How does a binder hold on to a surface that is both oily and charged? This site on a bacterial multi-ubiquitin domain-containing protein spans strands, a helix and nearby loops, with hydrophobic side chains lying among glutamates and aspartates. Covering the hydrophobic groups is generally favorable, but any polar group cut off from water in the process needs a new partner.

The target sequence: MEQQQRIGTQVEGKFFTIFVDGKEFHLEQSTITGGEIMDLAGISRDVGLIQILEDGTQVQVQPDEVVELQPGRRFKKAPRFVRG

The starting binder, a nanobody: DVQLVESGGGLVQAGGSLGLSCAASGTISERGTMGWYRQAPGKQREMVATSLPSGIRVYADSAKGRFTISRDNAKNTVYLQMNSLKPEDTAVYYCNYGESISDPSTYDYWGQGTQVTVSS

Structure prediction before any mutation:
């Protein structure tokens, strides 16, 4: 039953699904940097990125930080604060 | 300055396939982001597939498993192979090039678009 997945591709696709501000992205790689996530989602790098862990804990992700992907990793743009 | 020219659009029956290409001219980097977006009448432009500078390929849920982005750096060309096309894929498809999409000092470049129409 080799159909659909192989038509128009050279390789069977394997995707890691992530969510950024609730938007769904499917990546063919197992790693991505925080900056690349922000670029992908249209988040300015000076805003920053938050990962939401499985227990709901929120942690900051630096632009140069490499994130190891697992299905369903969730991210959001950081809240804005007044800057001095 | 960068110019992007899309080609390959047209009319196709549902279930069919279509290949798009986008040739870039001017000074571009292999480390720039190239991608495909689409806009149907009355809807916002949406990402379809993106090739990041790192080589990561990213797809929207609607394209996953049906569309494939690829890139030929020798020709400064990005491709979108579209299979199992549906009427809801009907849209103008735009090529995009950017060196840093989040950097406000950097300009994004867009092609003029190519129409894809999928009839039932």
């Amino acid at each position: 039953m080799e159909q659909q997945q192989r038509i128009g591709t050279q390789v069977e696709g394997k995707f890691f699904t992530i969510f950024v501000d609730g938007k769904e992205f499917h990546l063919e790689q197992s790693t991505i940097t925080g900056g690349e996530i922000m670029d992908l989602a249209g988040i300015s790098r000076d805003v920053g990125l938050i990962q939401i862990l499985e227990d709901g804990t929120q942690v900051q992700v630096q632009p140069d930080e490499v994130v190891e992907l697992q299905p369903g990793r969730r991210f959001k743009k950081a809240p804005r604060f007044v800057r001095g | 300055d960068v110019q992007l020219v899309e080609s390959g659009g047209g009319l196709v029956q549902a279930g069919g396939s279509l290949g798009l290409s986008c040739a870039a001219s001017g000074t571009i980097s292999e480390r720039g982001t190239m991608g495909w977006y689409r806009q149907a009448p009355g809807k916002q432009r949406e990402m379809v597939a993106t090739s990041l500078p790192s080589g990561i390929r990213v797809y929207a849920d609607s394209a996953k498993g049906r569309f494939t982005i690829s890139r030929d750096n020798a020709k400064n060309t990005v491709y979108l192979q579209m299979n199992s096309l549906k009427p809801e894929d009907t849209a103008v498809y735009y090529c995009n090039y950017g060196e840093s999409i989040s950097d406000p000092s950097t300009y994004d470049y867009w092609g003029q678009g190519t129409q894809v129409t999928v009839s039932s």

Residues are numbered sequentially along each chain, not by an antibody scheme. Every structure and change in binding described here is computed, and none has been measured.

In the starting model, the binder's CDR2 loop lies along the target, with R57 and Y59 making backbone hydrogen bonds to target E28 and H26. The binder's framework residues M47, D61 and K64 add contacts, and its CDR3 residue I101 rests on target D39. Each trial alters the current lead, meaning the best design so far, and is compared with it.

## Trial 1: L52->I

How does L52->I, in CDR2, look for binding? Very poor: predicted binding deteriorates sharply. The leucine rests against target E36, on the helix, whereas the isoleucine variant cannot be placed reliably on the target. Isoleucine branches closer to the backbone and may fit the loop badly, but there are no new contacts to check that against.

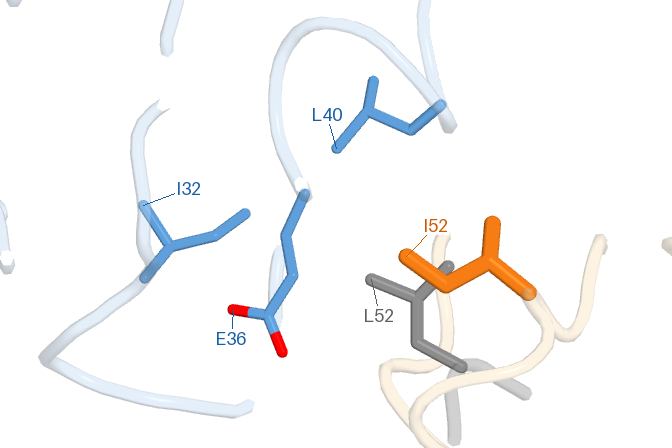
L52->I beside target I32, E36 and L40, with the old side chain gray, the new one orange and the target's residues blue. These views use one predicted model apiece and draw its polar contacts as dashes; the text follows the consensus of the predictions, so the two can differ.

## Trial 2: I56->L

Does the opposite swap elsewhere in CDR2, I56->L, tend to improve or spoil binding? It is predicted to spoil it badly. The isoleucine sits against target L27, Q29 and I32, and with leucine no trustworthy arrangement of the complex emerges. Since the two are isomers, shape is a likelier cause than size. The starting design remains the current lead.

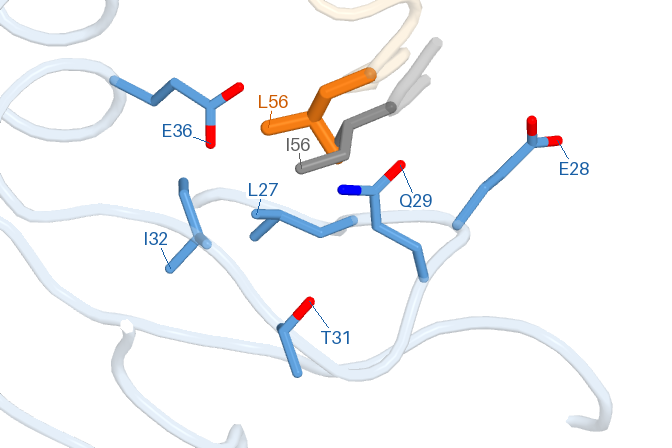
I56->L among target L27, E28, Q29, T31, I32 and E36.

## Trial 3: I56->V/V58->A

Could trimming two CDR2 side chains, I56->V/V58->A, cost the binder some of its grip? No, the modelled grip tightens, and both replacements enter the current lead.

Where I56 nestles against target L27, Q29 and I32, valine only grazes these and E36. At position 58, valine touches target F25, L27 and L40, while alanine keeps L40 alone. Less contact does not readily explain a gain. Relief of crowding is possible, but neither replacement can be credited separately.

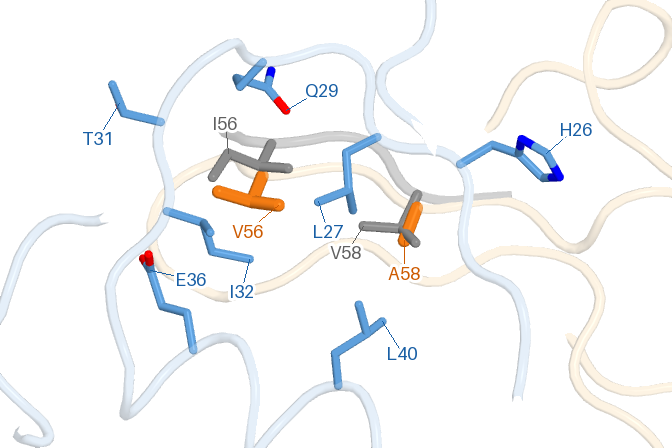
I56->V/V58->A with target H26, L27, Q29, I32, E36 and L40.

## Trial 4: V56->Q

Does V56->Q reduce binding to the target? No, it is predicted to increase it, and glutamine is carried forward.

In place of valine's glancing contacts, glutamine lies against target L27 and Q29 and hydrogen bonds to the backbone of target E28, Q29 and T31. Its amide can both donate and accept hydrogen bonds, which probably suits this stretch of main chain. CDR3 gains too: binder S100 bonds to target D39 and R45, and binder S102 meets target M38.

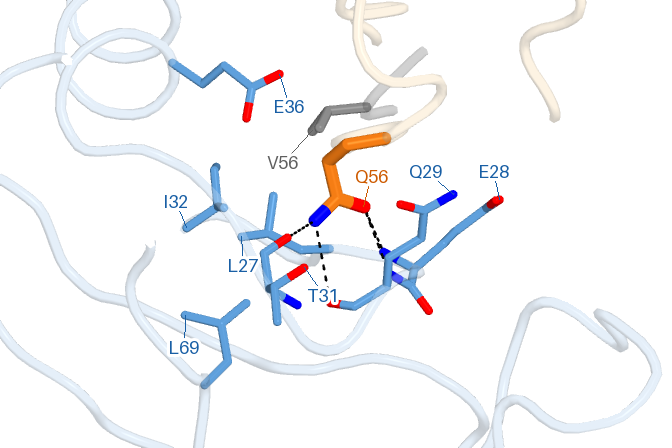
V56->Q near target L27, E28, Q29, T31 and I32.

## Trial 5: Y59->W

What is the outlook for Y59->W, at the end of CDR2? Poor: computed binding deteriorates, so tyrosine stays.

Tyrosine leans on target F15 and E28 and hydrogen bonds to E28. Tryptophan keeps the packing and the backbone bond to target H26, and even reaches target V11, but loses the E28 bond. Binder S100 also loses its bond to target D39. The hydroxyl appears to be worth more than a larger ring.

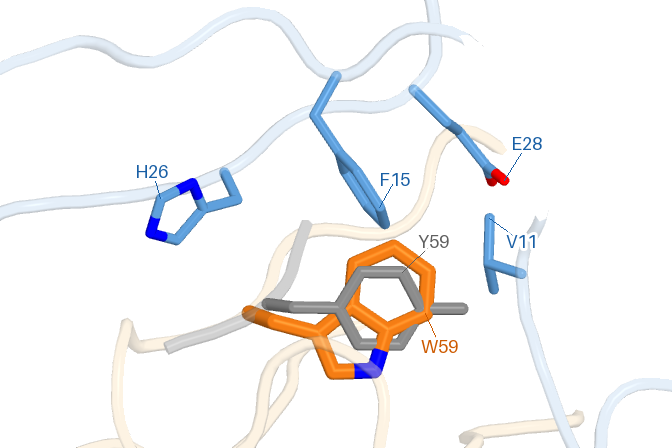
Y59->W beside target V11, F15, H26 and E28.

## Trial 6: A58->H

Would you expect A58->H to improve binding or spoil it? In the prediction it spoils it severely, and alanine is kept.

Alanine touches target L40, while histidine lies on target F25, H26 and L27 instead. Meanwhile binder M47, T50 and D61 lose their packing against target F25, L40 and E24, respectively. A ring here seems to make its own contacts at its neighbors' expense.

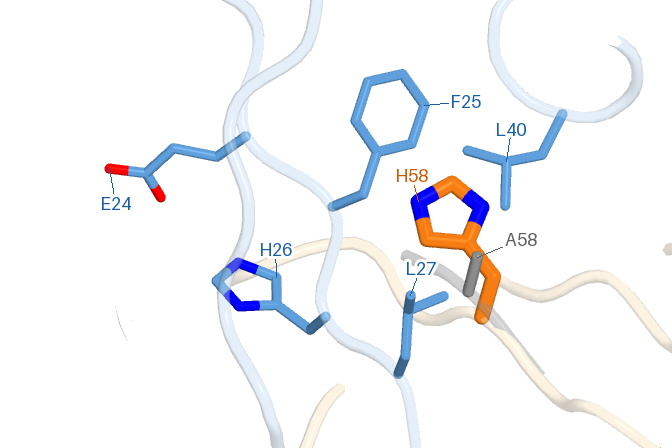
A58->H with target E24, F25, H26, L27 and L40.

## Trial 7: T33->E/Q56->Y

Might T33->E/Q56->Y loosen the binder's grip? Yes, the predicted grip loosens greatly, and neither replacement is kept.

In the current lead, T33 in CDR1 just brushes target D39, and Q56 bonds to the target's backbone. The variant yields no dependable model of the complex. Glutamate could repel that aspartate, and tyrosine cannot reproduce an amide's hydrogen bonds, but the two effects cannot be separated.

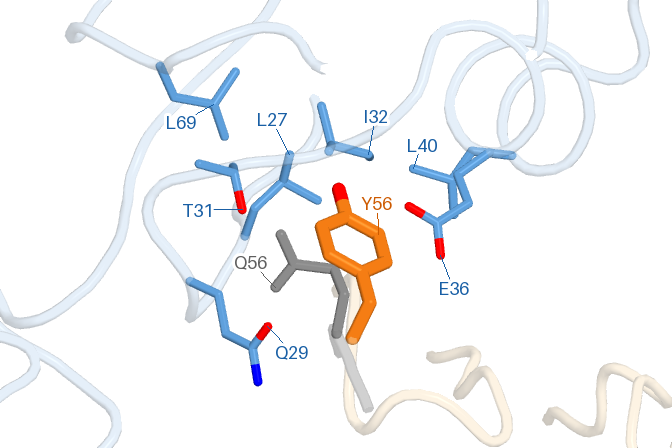
Q56->Y, with the variant laid onto the earlier design's pose, near target L27, Q29, T31 and I32.

## Trial 8: L52->R

Does L52->R weaken binding? Yes, by a wide margin in the computation, so leucine stays.

Leucine now contacts target E36 and L40. Arginine forms a salt bridge with E36 but leaves L40, and the binder shifts. New backbone hydrogen bonds appear elsewhere, while binder T50, S54 and G55 lose links to target L40, E36 and Q29. An attractive charge pair apparently cannot pay for unsettling the rest of CDR2.

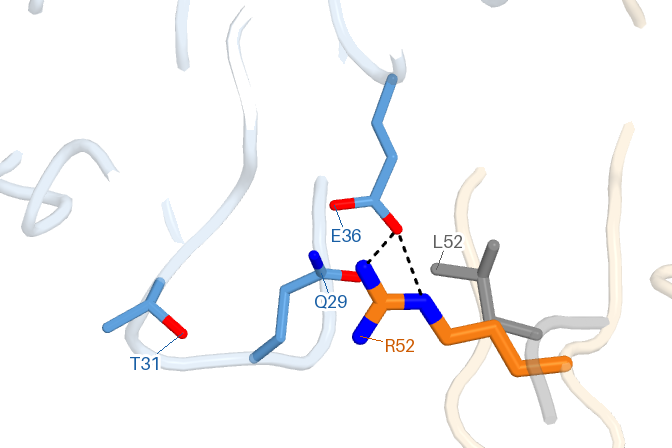
L52->R, with the old binder laid onto the new pose, beside target Q29, T31 and E36.

## Trial 9: A58->H/S102->Y

How does A58->H/S102->Y look, with one replacement in CDR2 and one in CDR3? Very poor: modelled binding falls steeply, and the pair is dropped.

Histidine keeps alanine's contact with target L40 and adds F25, H26 and L27, yet binder M47, T50 and D61 lose the same packing as in trial 6. Tyrosine gives up serine's contact with target M38 and hydrogen bond to D39, resting on target D39, S44 and R45. Histidine alone is already very costly, so tyrosine's share is unclear.

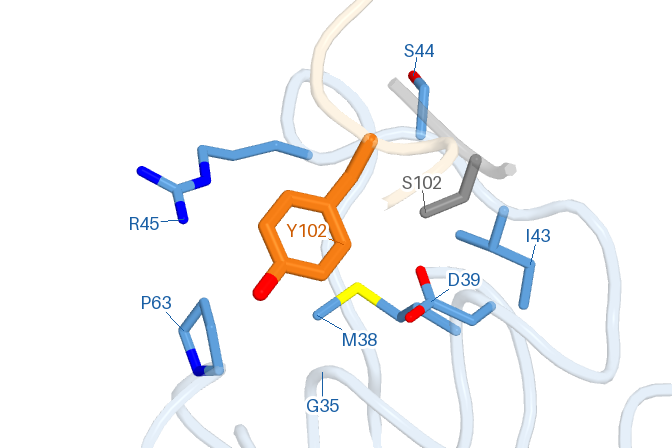
S102->Y among target M38, D39, I43, S44 and R45.

## Trial 10: S102->E

Is S102->E more likely to help binding or harm it? It seems to do neither in the prediction, and the current lead stands.

Serine touches target M38 and D39 and hydrogen bonds to the latter. Glutamate only rests against target R45, without forming a salt bridge. The new contact may offset the lost ones, suggesting some tolerance at this position.

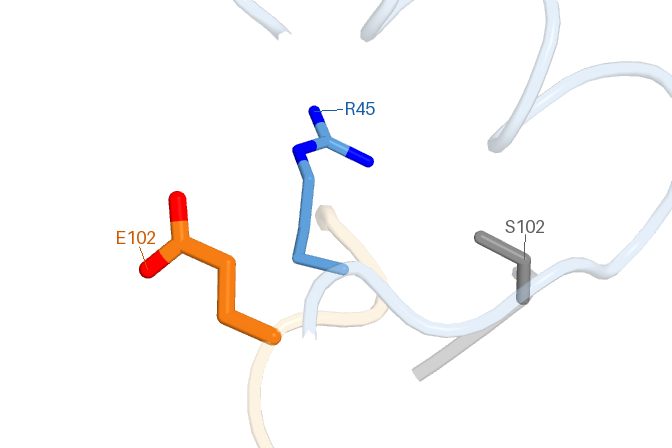
S102->E, with the old binder laid onto the new pose, next to target R45.

## Trial 11: Q56->H

Could Q56->H cost the binder some of its hold? Yes, the computed hold is far weaker, and glutamine remains.

Histidine touches and hydrogen bonds to target Q29, but lacks glutamine's contact with target L27 and its bonds to the backbone of E28 and T31. Binder S100 and S102 also lose their bonds to target D39. Polarity alone seems insufficient, perhaps because a rigid ring cannot put its donors and acceptors where a flexible amide can.

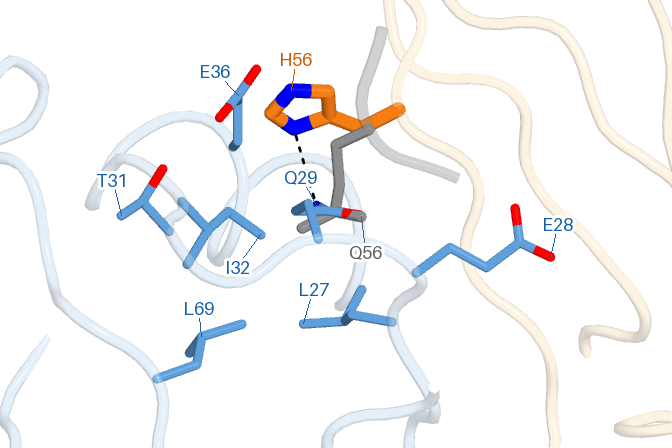
Q56->H near target L27, E28, Q29, T31 and I32.

## Trial 12: Q56->L

Does Q56->L reduce binding? Yes, a large reduction is predicted, and the current lead is unchanged.

Leucine, close to glutamine in size, settles against target Q29 and I32, but its side chain cannot hydrogen bond to the target's backbone. Binder G55 also loses its bond to target Q29, and binder S102 its bond to target D39. Filling the space is apparently no substitute for the amide.

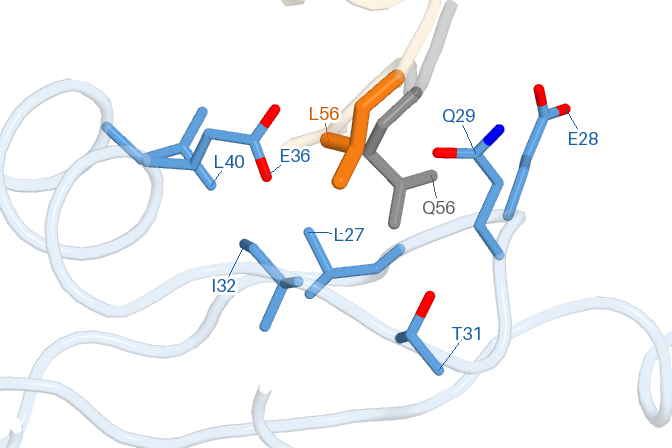
Q56->L with target L27, E28, Q29, T31 and I32.

## Trial 13: T50->L

What are the prospects for T50->L, at the start of CDR2? Promising: predicted binding improves, and leucine joins the current lead.

Both side chains contact target L40, but leucine offers that hydrophobic residue a larger, wholly nonpolar partner, which plausibly explains the gain. Binder P53 also comes to rest on target E36, and binder I101 on target D39, although binder S100 gives up its bond to that aspartate.

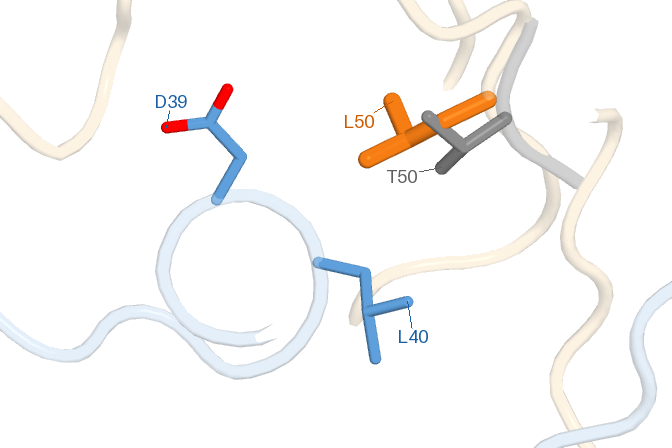
T50->L beside target D39 and L40.

## Trial 14: A58->W

Does A58->W tend to strengthen binding or spoil it? It is expected to spoil it badly, so alanine is retained.

Tryptophan adds target F25 and L27 to alanine's contact with L40. However, binder M47 parts from target F25, binder L50 parts from target L40, and the backbone bond between binder R57 and target E28 breaks. As with histidine, bulk here probably wedges the surfaces apart.

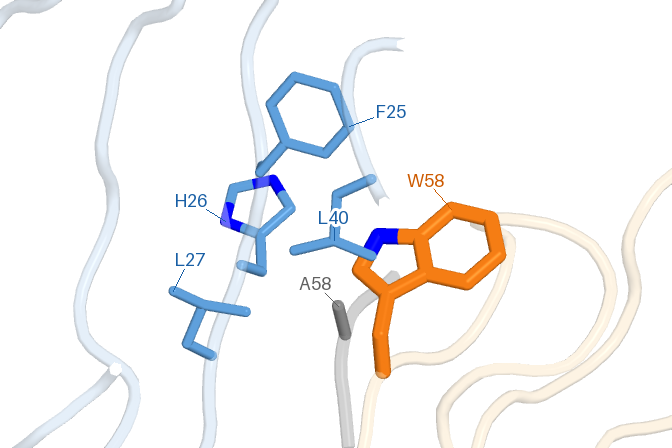
A58->W with target F25, H26, L27 and L40.

## Trial 15: Y59->L/P104->N

Could Y59->L/P104->N take away some grip? Yes, the modelled grip loosens, and both replacements are set aside.

Leucine preserves the contact with target F15 and the backbone bond to H26, but loses tyrosine's packing and hydrogen bond with target E28. In CDR3, asparagine touches target D46 just as proline does. The missing E28 bond echoes trial 5, although removing a loop-stiffening proline could also contribute.

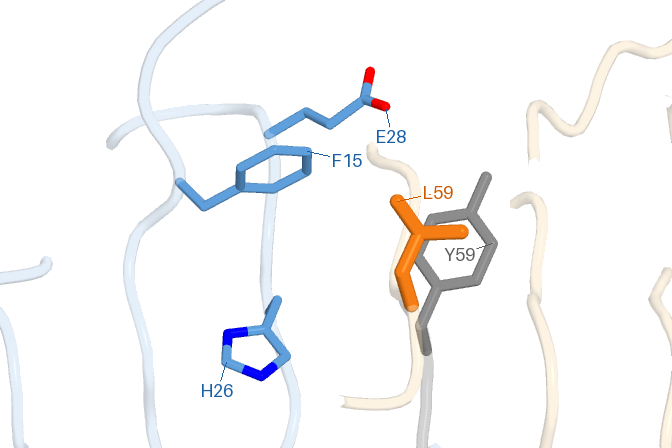
Y59->L beside target F15, H26 and E28.

## Trial 16: Q56->V

With L50 in place, does going back through Q56->V reduce binding? Yes, predicted binding declines, and glutamine is kept.

Valine touches only target Q29 and makes none of glutamine's hydrogen bonds. The binder shifts, gaining some packing through L52 and A58, while its S54 and R57 lose backbone bonds to target E36 and E28. This agrees with trial 4 and suggests that glutamine helps hold CDR2 in position.

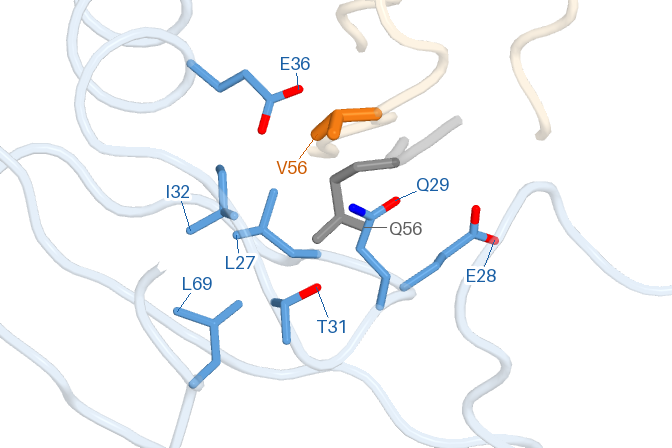
Q56->V near target L27, E28, Q29, T31 and I32.

## Trial 17: S105->G

How does S105->G, in CDR3, look for binding? Unfavorable: computed binding worsens, so serine stays.

Neither residue touches the target consistently, so direct contacts do not explain the result. Elsewhere, binder P53 and A58 lose contact with target E36 and L40. Glycine may make the loop more flexible and thus costlier to fix in its bound shape.

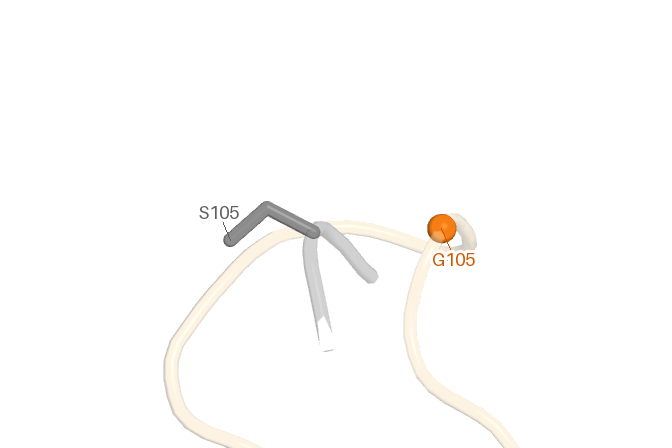
S105->G, with no target residue near enough to be drawn.

## Trial 18: T33->P

Would T33->P, in CDR1, improve binding or impair it? It is predicted to impair it, and threonine remains.

In the current lead, threonine hydrogen bonds to target D39. Proline still touches that residue but has neither a hydroxyl nor a backbone NH to donate, a likely reason for the decline. Binder P53 and S54 also lose contacts with target E36, and binder I101 its packing against target D39.

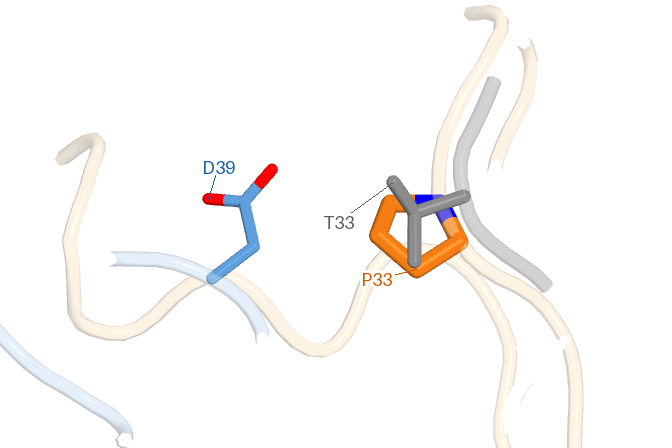
T33->P next to target D39.

## The resulting design

The best design overall comes from trial 13. It carries T50->L/I56->Q/V58->A and is predicted to bind far better than the starting nanobody, through a confidently modelled interface.

Its sequence: DVQLVESGGGLVQAGGSLGLSCAASGTISERGTMGWYRQAPGKQREMVALSLPSGQRAYADSAKGRFTISRDNAKNTVYLQMNSLKPEDTAVYYCNYGESISDPSTYDYWGQGTQVTVSS

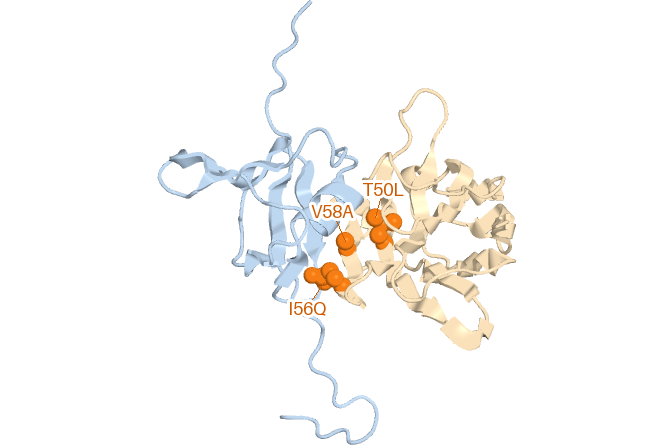
The whole final complex, with the target pale blue, the binder pale orange and the side chains that differ from the start as orange spheres.

## What does this target want from a binder?

The predictions favor an interface carried by CDR2, with binder R57 and Y59 paired backbone to backbone with target E28 and H26. Binder position 56 does best with glutamine, whose amide reaches the backbone of target E28, Q29 and T31. Position 59 favors tyrosine, which combines packing with a hydrogen bond to target E28. Leucine suits binder positions 50 and 52, facing target L40 and E36 on the helix. Position 58 appears to need a small side chain, although alanine's gain over valine is seen only alongside another replacement.

Around that core, the favored model offers hydrogen bonds to target D39 and R45 from binder T33 and from CDR3 residues S100 to S102. Glutamate is tolerated at binder position 102 but brings no clear benefit.

The predictions argue against bulky rings at binder position 58, histidine or hydrophobic side chains at 56, isoleucine or arginine at 52, losing the hydroxyl at 33 or 59, and glycine at 105. Across these trials, extra contacts at one position tend to count for little when they displace those the neighbors already make.